Interviewer: What chemical problem does this site pose?

Designer: It mixes nonpolar side chains, polar groups and exposed backbone across strands, loops and a short helical stretch, so a binder has both shapes and hydrogen-bonding groups to match. The target is a 3-hydroxymyristoyl/3-hydroxydecanoyl-(acyl carrier protein) dehydratase from Erwiniaceae, and the binder is a nanobody. Every structure and effect we discuss is computed, not measured.

Interviewer: The target sequence is: MPGLSEELSHFVVSPPQLICHEGEPDNMRCCFIFTADFSGFHGHFPGNPVLPGIVQIMLARYTAAAGKRARLIGVRRCKFLHSIKPGDTVSVDVKPGRHTGEYQAAIACNHIPCTRIVFELEHTGAWQ

The starting nanobody, numbered sequentially rather than by an antibody scheme, is: QVQLQESGGGLVQPGGSLRLSCAASGSTSGIHHMGWYRQDPGKGRELVALIVNNGKKIYAGSVKGRFTISRDNAKNTVYLEMSSLKPEDTAVYYCNAVILTGTGKYIHFWGQGTQVTVSS

This is the structural model for those sequences.
Amino acid sequence: MPGLSEELSHFVVSPPQLICHEGEPDNMRCCFIFTADFSGFHGHFPGNPVLPGIVQIMLARYTAAAGKRARLIGVRRCKFLHSIKPGDTVSVDVKPGRHTGEYQAAIACNHIPCTRIVFELEHTGAWQ
Amino acid sequence: QVQLQESGGGLVQPGGSLRLSCAASGSTSGIHHMGWYRQDPGKGRELVALIVNNGKKIYAGSVKGRFTISRDNAKNTVYLEMSSLKPEDTAVYYCNAVILTGTGKYIHFWGQGTQVTVSS
């Protein structure tokens, strides 16, 4: 896990950035592009690399942490809609959830919705 | 609208070198990153290298240490210097530019491709 988390940061093309829209909850956004040799694809699947769900949860955590350390407490919901492949432009948008420490992530690749995750991090404070 | 013009492809012997160029023109003020993809006949398009507007570079493991991506910001031009070329580097190389819009959307533009052939 620590080695994969460190490797993950290598593929960030737009680091976590707070996006503020008037009248909307704050949104933390990060963008990734992976090469085929990224170890997160290992064994999944030969000849047809697809980003595993556990790695997608790591993207959501990375984005919500916004450069701080944040421990994942749990995943409440995860819905996979579309595969993510090497070379895709992967955008991750995270909003605060219903309760302190809860977050909602939407992951899209090349503008196609790919994944939705509701998850909880150890209390990290505000994104300010 | 972004237009991309690749140049520098060709035929080279194994161990040789080439320099690809990609000039961006048109509405270039939103370009977030530029890079190179390659495609063999019958295969999918593979990311080779990219450079982000903040200077970050990403390379595929298969080319790391042999290829170098760089950018001339004044000319909106990206270069791929390829050395120690191998037959498996043979492909059509496509330039890619990605614009980040004011609404946070990533929009892709592609060049026409330039052939690189590594053969004895």

Compare the binder's Ile58 to Glu variant, in CDR2, with the starting design. Which is predicted to bind more tightly?

Designer: The starting design, by far. Ile58 rests against the target's Phe11, while the variant has no reliable pose. A carboxylate is probably a poor partner for that nonpolar ring.

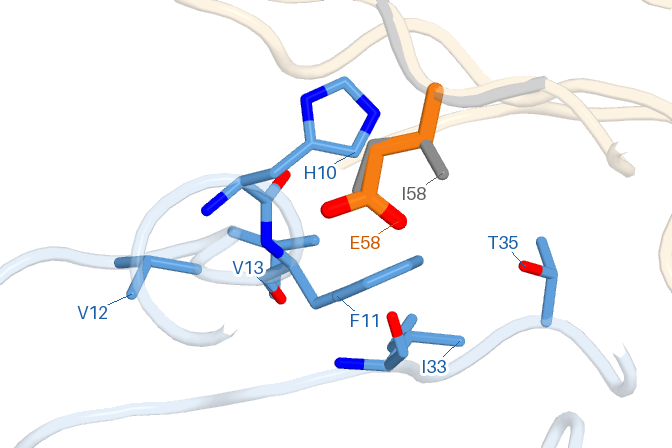
Ile58 to Glu, laid onto the earlier pose near target Phe11, with the old side chain gray, the new one orange and target residues blue. The close-ups each come from a single predicted structure, whose polar contacts are dashed; a bond that most other predictions lack is treated as absent in the text.

Interviewer: Rank Val52 to Asn plus Lys56 to Leu, both in CDR2, against the starting design.

Designer: The variant is predicted to be much weaker, and cannot be placed with confidence. Val52 normally packs against target Val13, and Lys56 hydrogen-bonds to the backbone of target Ser9, His10 and Val12. Asparagine is polar and leucine's side chain cannot hydrogen-bond, so either could be responsible.

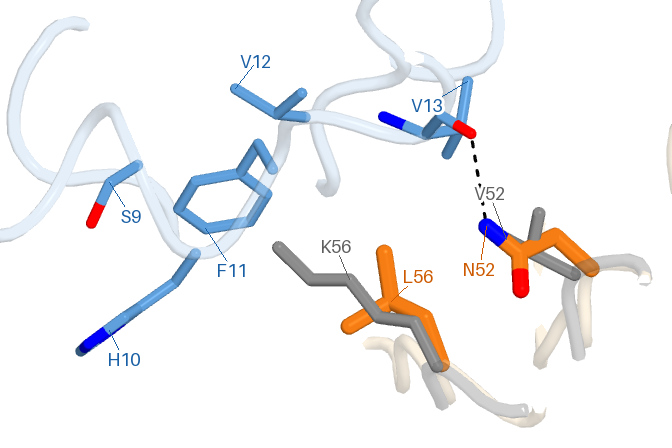
Val52 to Asn and Lys56 to Leu, with target residues Ser9 through Val13.

Interviewer: Is His108 to Tyr, in CDR3, a neutral change?

Designer: No, it is predicted to be detrimental. His108 hydrogen-bonds to target Thr89, whereas the tyrosine variant's pose is uncertain. The longer side chain may fit poorly there.

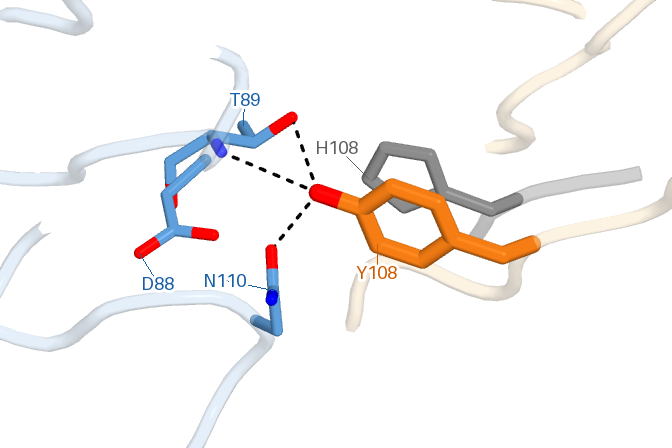
His108 to Tyr, with target Asp88, Thr89 and Asn110.

Interviewer: How does Leu50 to Phe with Lys56 to Tyr, in CDR2, compare?

Designer: The starting design is predicted to bind far more tightly. Its Leu50 sits against target Ile33. Phenylalanine might crowd that spot, and tyrosine lacks the amine lysine offers the target backbone. With paired mutations and no dependable pose, neither explanation is established.

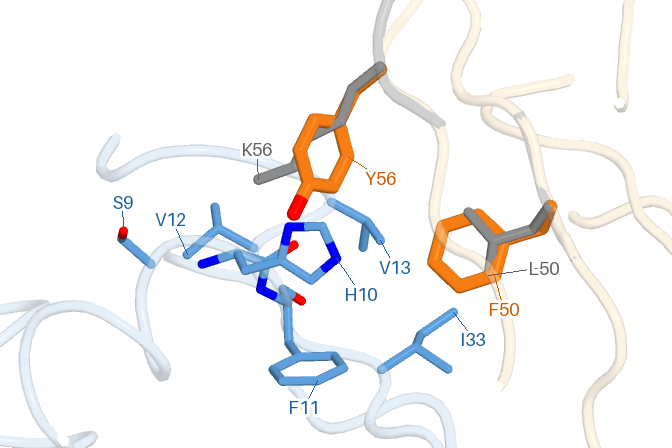
Leu50 to Phe and Lys56 to Tyr, laid onto the earlier pose near target Ser9 through Val13 and Ile33.

Interviewer: Where does Tyr59 to Leu, also in CDR2, rank?

Designer: It appears stronger in the prediction and becomes the current lead. Both side chains only graze target Thr35, so the contacts don't explain the gain.

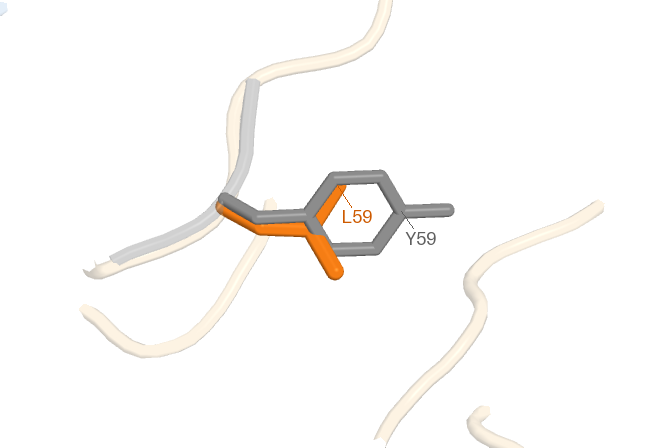
Tyr59 to Leu, with no target residue close enough to draw.

Interviewer: Is His32 to Leu in CDR1, with Lys105 to Pro in CDR3, neutral?

Designer: No, the pair is predicted to help, and both carry forward. In the previous lead, His32 packs against target Val13; leucine reaches Ser14 as well. Proline keeps lysine's contact with target His111 and may stiffen the loop. The binder's His33 gains target Val13 and its Thr103 gains target Ile19 and His21, while its Leu47 loses target Thr35. The credit cannot be divided between the mutations.

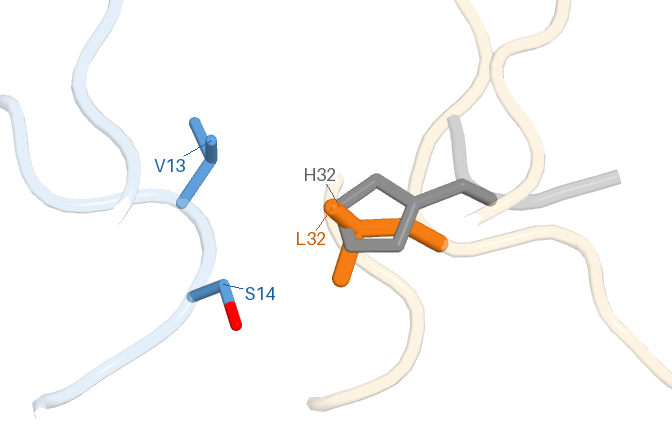
His32 to Leu, with target Val13 and Ser14.

Interviewer: Compare Leu32 to Arg with the current lead. Which binds more tightly?

Designer: The current lead, as modelled. Leucine lies against target Val13 and Ser14, but arginine only brushes Ser14. The binder's Tyr106 also loses target Ser91, though its Leu47 regains Thr35. A long, charged side chain seems ill suited beside that valine.

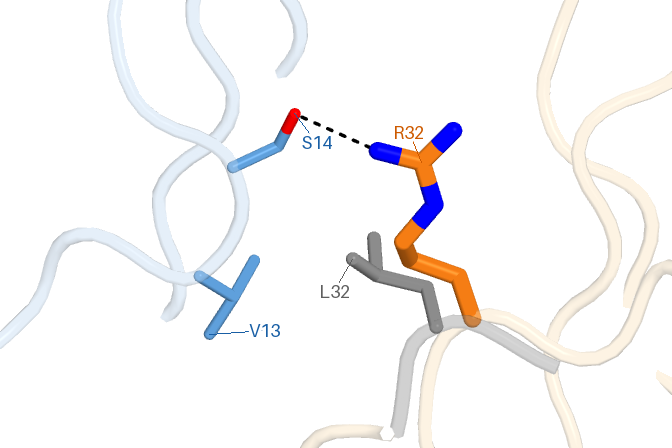
Leu32 to Arg, with target Val13 and Ser14.

Interviewer: Rank Gly104 to Ile plus Tyr106 to Ala, both in CDR3.

Designer: The current lead is predicted to bind more strongly. Gly104's backbone hydrogen-bonds to target Arg29, which isoleucine hardly reaches. Alanine keeps Tyr106's backbone bond to target His111 and its contact with Thr89, but loses Cys31 and Ser91. A new hydrogen bond from binder His108 to target Asn110 apparently fails to compensate. Either mutation could account for the decline.

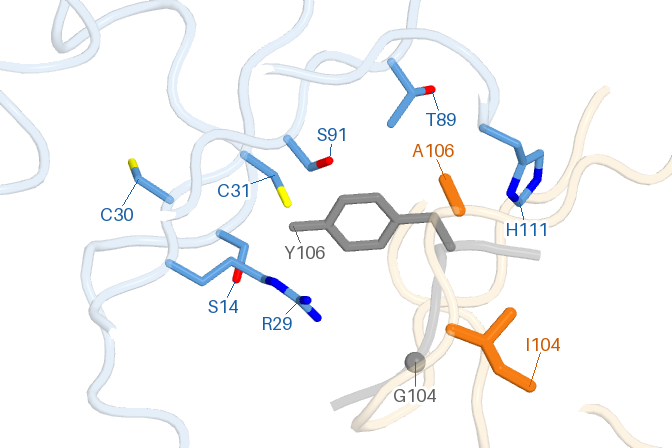
Gly104 to Ile and Tyr106 to Ala, with target Arg29, Cys31, Thr89, Ser91 and His111.

Interviewer: Is His33 to Phe in CDR1, with His108 to Thr, neutral?

Designer: No, it is predicted to be beneficial and becomes the current lead. Phenylalanine covers the same target residues as histidine, Val13 and Ile33, with a less polar ring that plausibly suits them better. Thr108 gives up the hydrogen bond to target Thr89, and binder Pro105 slips off target His111. Neither mutation is isolated, but that hydrogen bond looks dispensable here.

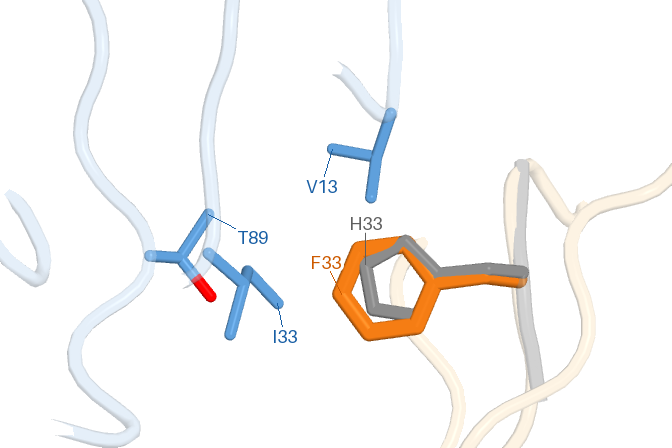
His33 to Phe, with target Val13, Ile33 and Thr89.

Interviewer: Which binds more tightly, Val52 to Gly or the current lead?

Designer: The current lead, by a wide predicted margin. Glycine has no side chain to replace valine against target Val13, and binder Leu32 also loses Val13 and Ser14. Binder Leu47 and Pro105 recover their contacts with target Thr35 and His111, yet that seems a poor trade for the nonpolar cluster around Val13.

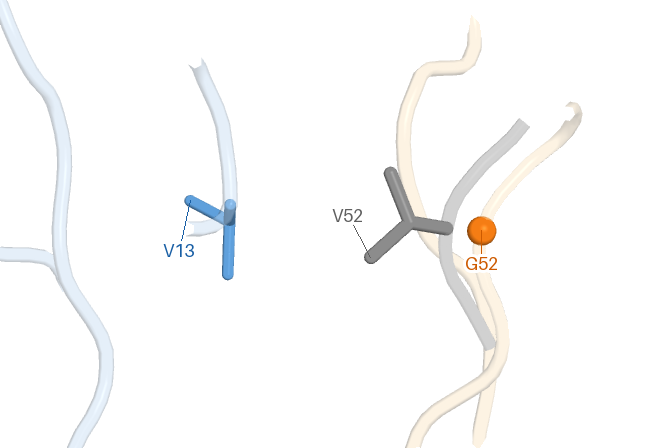
Val52 to Gly, with target Val13.

Interviewer: Rank the double reversion, Leu32 to His and Leu59 to Tyr.

Designer: It is predicted to be far weaker, with no trustworthy pose. In the current lead, Leu32 meets target Val13 and Ser14, while Leu59 skims Thr35. The result supports keeping the leucines without showing which matters more.

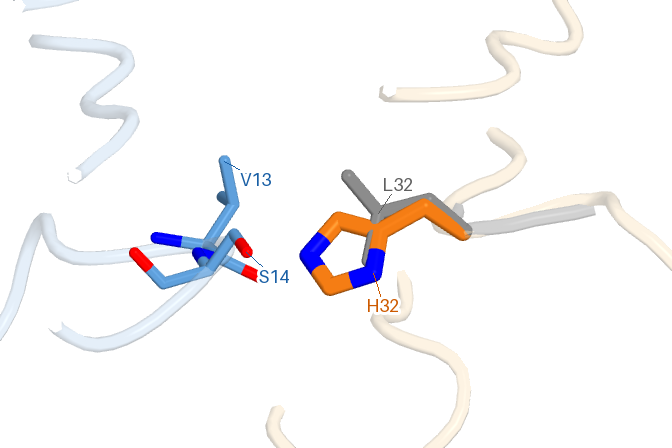
Leu32 to His, laid onto the earlier pose beside target Val13 and Ser14.

Interviewer: Is Leu100 to Asp, in CDR3, neutral?

Designer: No, the prediction improves, and this variant becomes the current lead. Neither residue makes lasting contact with the target, but binder Leu47 and Pro105 regain target Thr35 and His111. Any benefit is presumably indirect, perhaps through the loop's shape.

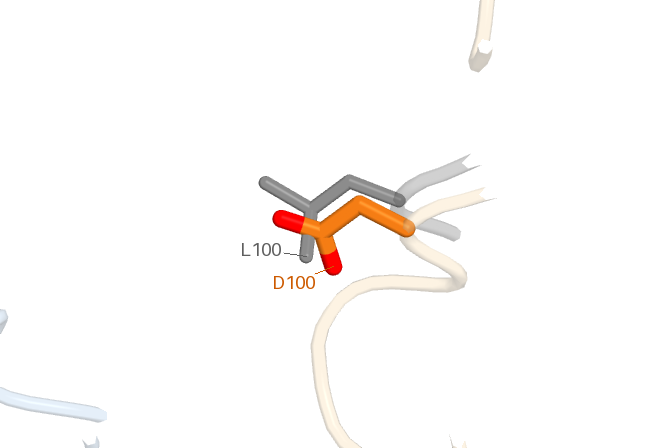
Leu100 to Asp, with no target residue close enough to draw.

Interviewer: Compare Pro105 to Asp with the current lead.

Designer: The current lead is expected to bind much more tightly. Both residues pack against target His111, so the contacts leave this unexplained. Losing proline's rigidity or adding negative charge there might contribute.

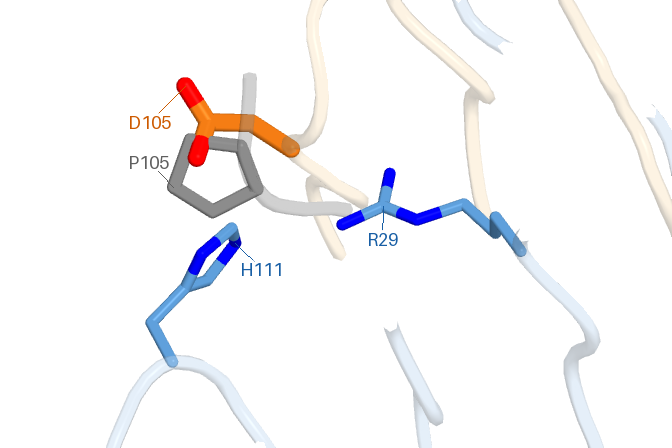
Pro105 to Asp, with target Arg29 and His111.

Interviewer: Where does Leu32 to His with Phe33 to His rank?

Designer: Below the current lead in predicted strength. Leu32 by now contacts just target Ser14; histidine instead packs on Val13 and hydrogen-bonds to its backbone. His33 keeps target Ile33 but loses Val13, and binder Tyr106 loses its contact with target Arg29. Despite the added hydrogen bond, this patch seems to prefer the nonpolar pair.

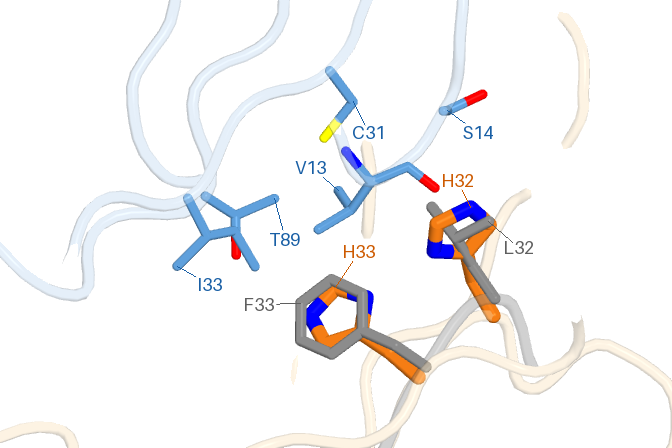
Leu32 to His and Phe33 to His, with target Val13, Ser14 and Ile33.

Interviewer: Is Leu50 to Phe with Tyr106 to Ser neutral?

Designer: No, it is predicted to be highly detrimental, and the pose becomes unreliable. Leu50 normally meets target Ile33, while Tyr106 spreads over target Arg29, Cys31, Thr89 and Ser91. Serine is too small to span that surface. Both variants containing Phe50 fare badly, but each has another mutation, so phenylalanine is only a suspect.

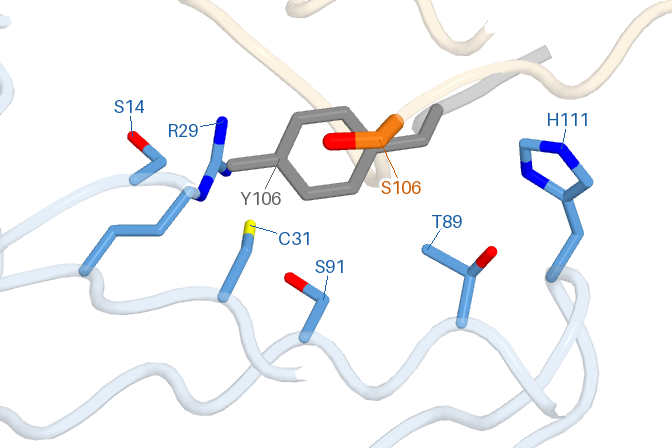
Tyr106 to Ser, with target Arg29, Cys31, Thr89, Ser91 and His111.

Interviewer: Compare Lys56 to Leu alone with the current lead.

Designer: The current lead is predicted to bind more tightly. Leucine only brushes target His10 and Val12, losing lysine's packing on His10 and its hydrogen bonds to the backbone of Ser9, His10 and Val12. Lysine's amine probably suits carbonyls exposed at the end of that helical stretch, which also fits the earlier leucine and tyrosine variants.

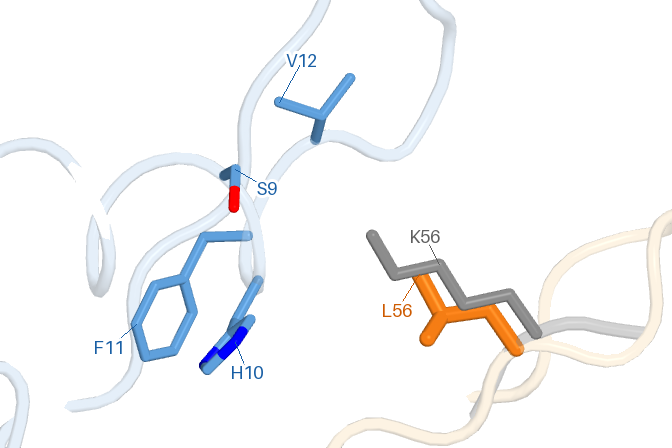
Lys56 to Leu, with target Ser9, His10, Phe11 and Val12.

Interviewer: Rank Tyr106 to Gln against the current lead.

Designer: The variant appears weaker in the prediction. Glutamine retains the backbone bond to target His111 but none of tyrosine's packing, and binder Leu47 and Pro105 lose target Thr35 and His111. Alongside the alanine and serine variants, this suggests the broad ring matters.

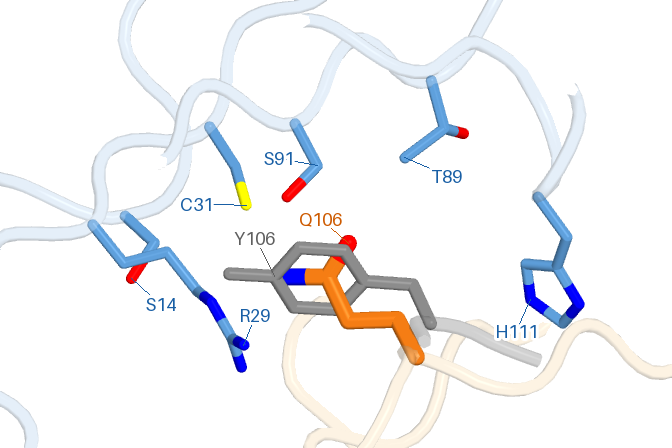
Tyr106 to Gln, with target Arg29, Cys31, Thr89, Ser91 and His111.

Interviewer: Which design is best overall?

Designer: The one carrying His32 to Leu, His33 to Phe, Tyr59 to Leu, Leu100 to Asp, Lys105 to Pro and His108 to Thr. It is predicted to bind far better than the starting design, with a confidently modelled interface.

Its sequence is: QVQLQESGGGLVQPGGSLRLSCAASGSTSGILFMGWYRQDPGKGRELVALIVNNGKKILAGSVKGRFTISRDNAKNTVYLEMSSLKPEDTAVYYCNAVIDTGTGPYITFWGQGTQVTVSS

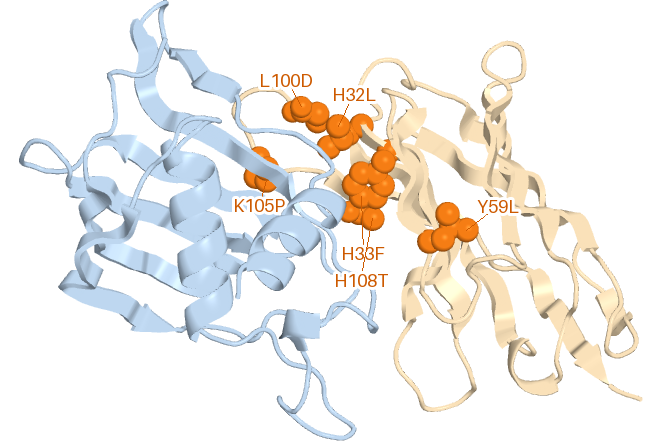
The final complex, with the target pale blue, the binder pale orange and side chains that differ from the start as orange spheres.

Interviewer: What does this target want from a binder?

Designer: The predictions favor nonpolar side chains around the target's Phe11, Val13, Ser14 and Ile33, supplied by the binder's Leu32, Phe33, Leu50, Val52 and Ile58. They favor Lys56 for hydrogen bonding to the target backbone. In CDR3, they favor Tyr106's ring across the target's strands, with Gly104 beside target Arg29 and Pro105 against target His111. Leu59 and Asp100 help for reasons that remain unclear. The binder's framework residues Tyr37, Leu47, Ala60 and Gly61 meet target Gly87, Thr35 and Asp37, though no variant tests them.

On the binder, the predictions argue against arginine at 32, acidic residues at 58 or 105, removing the side chain at 52, and giving up either the amine at 56 or the ring at 106.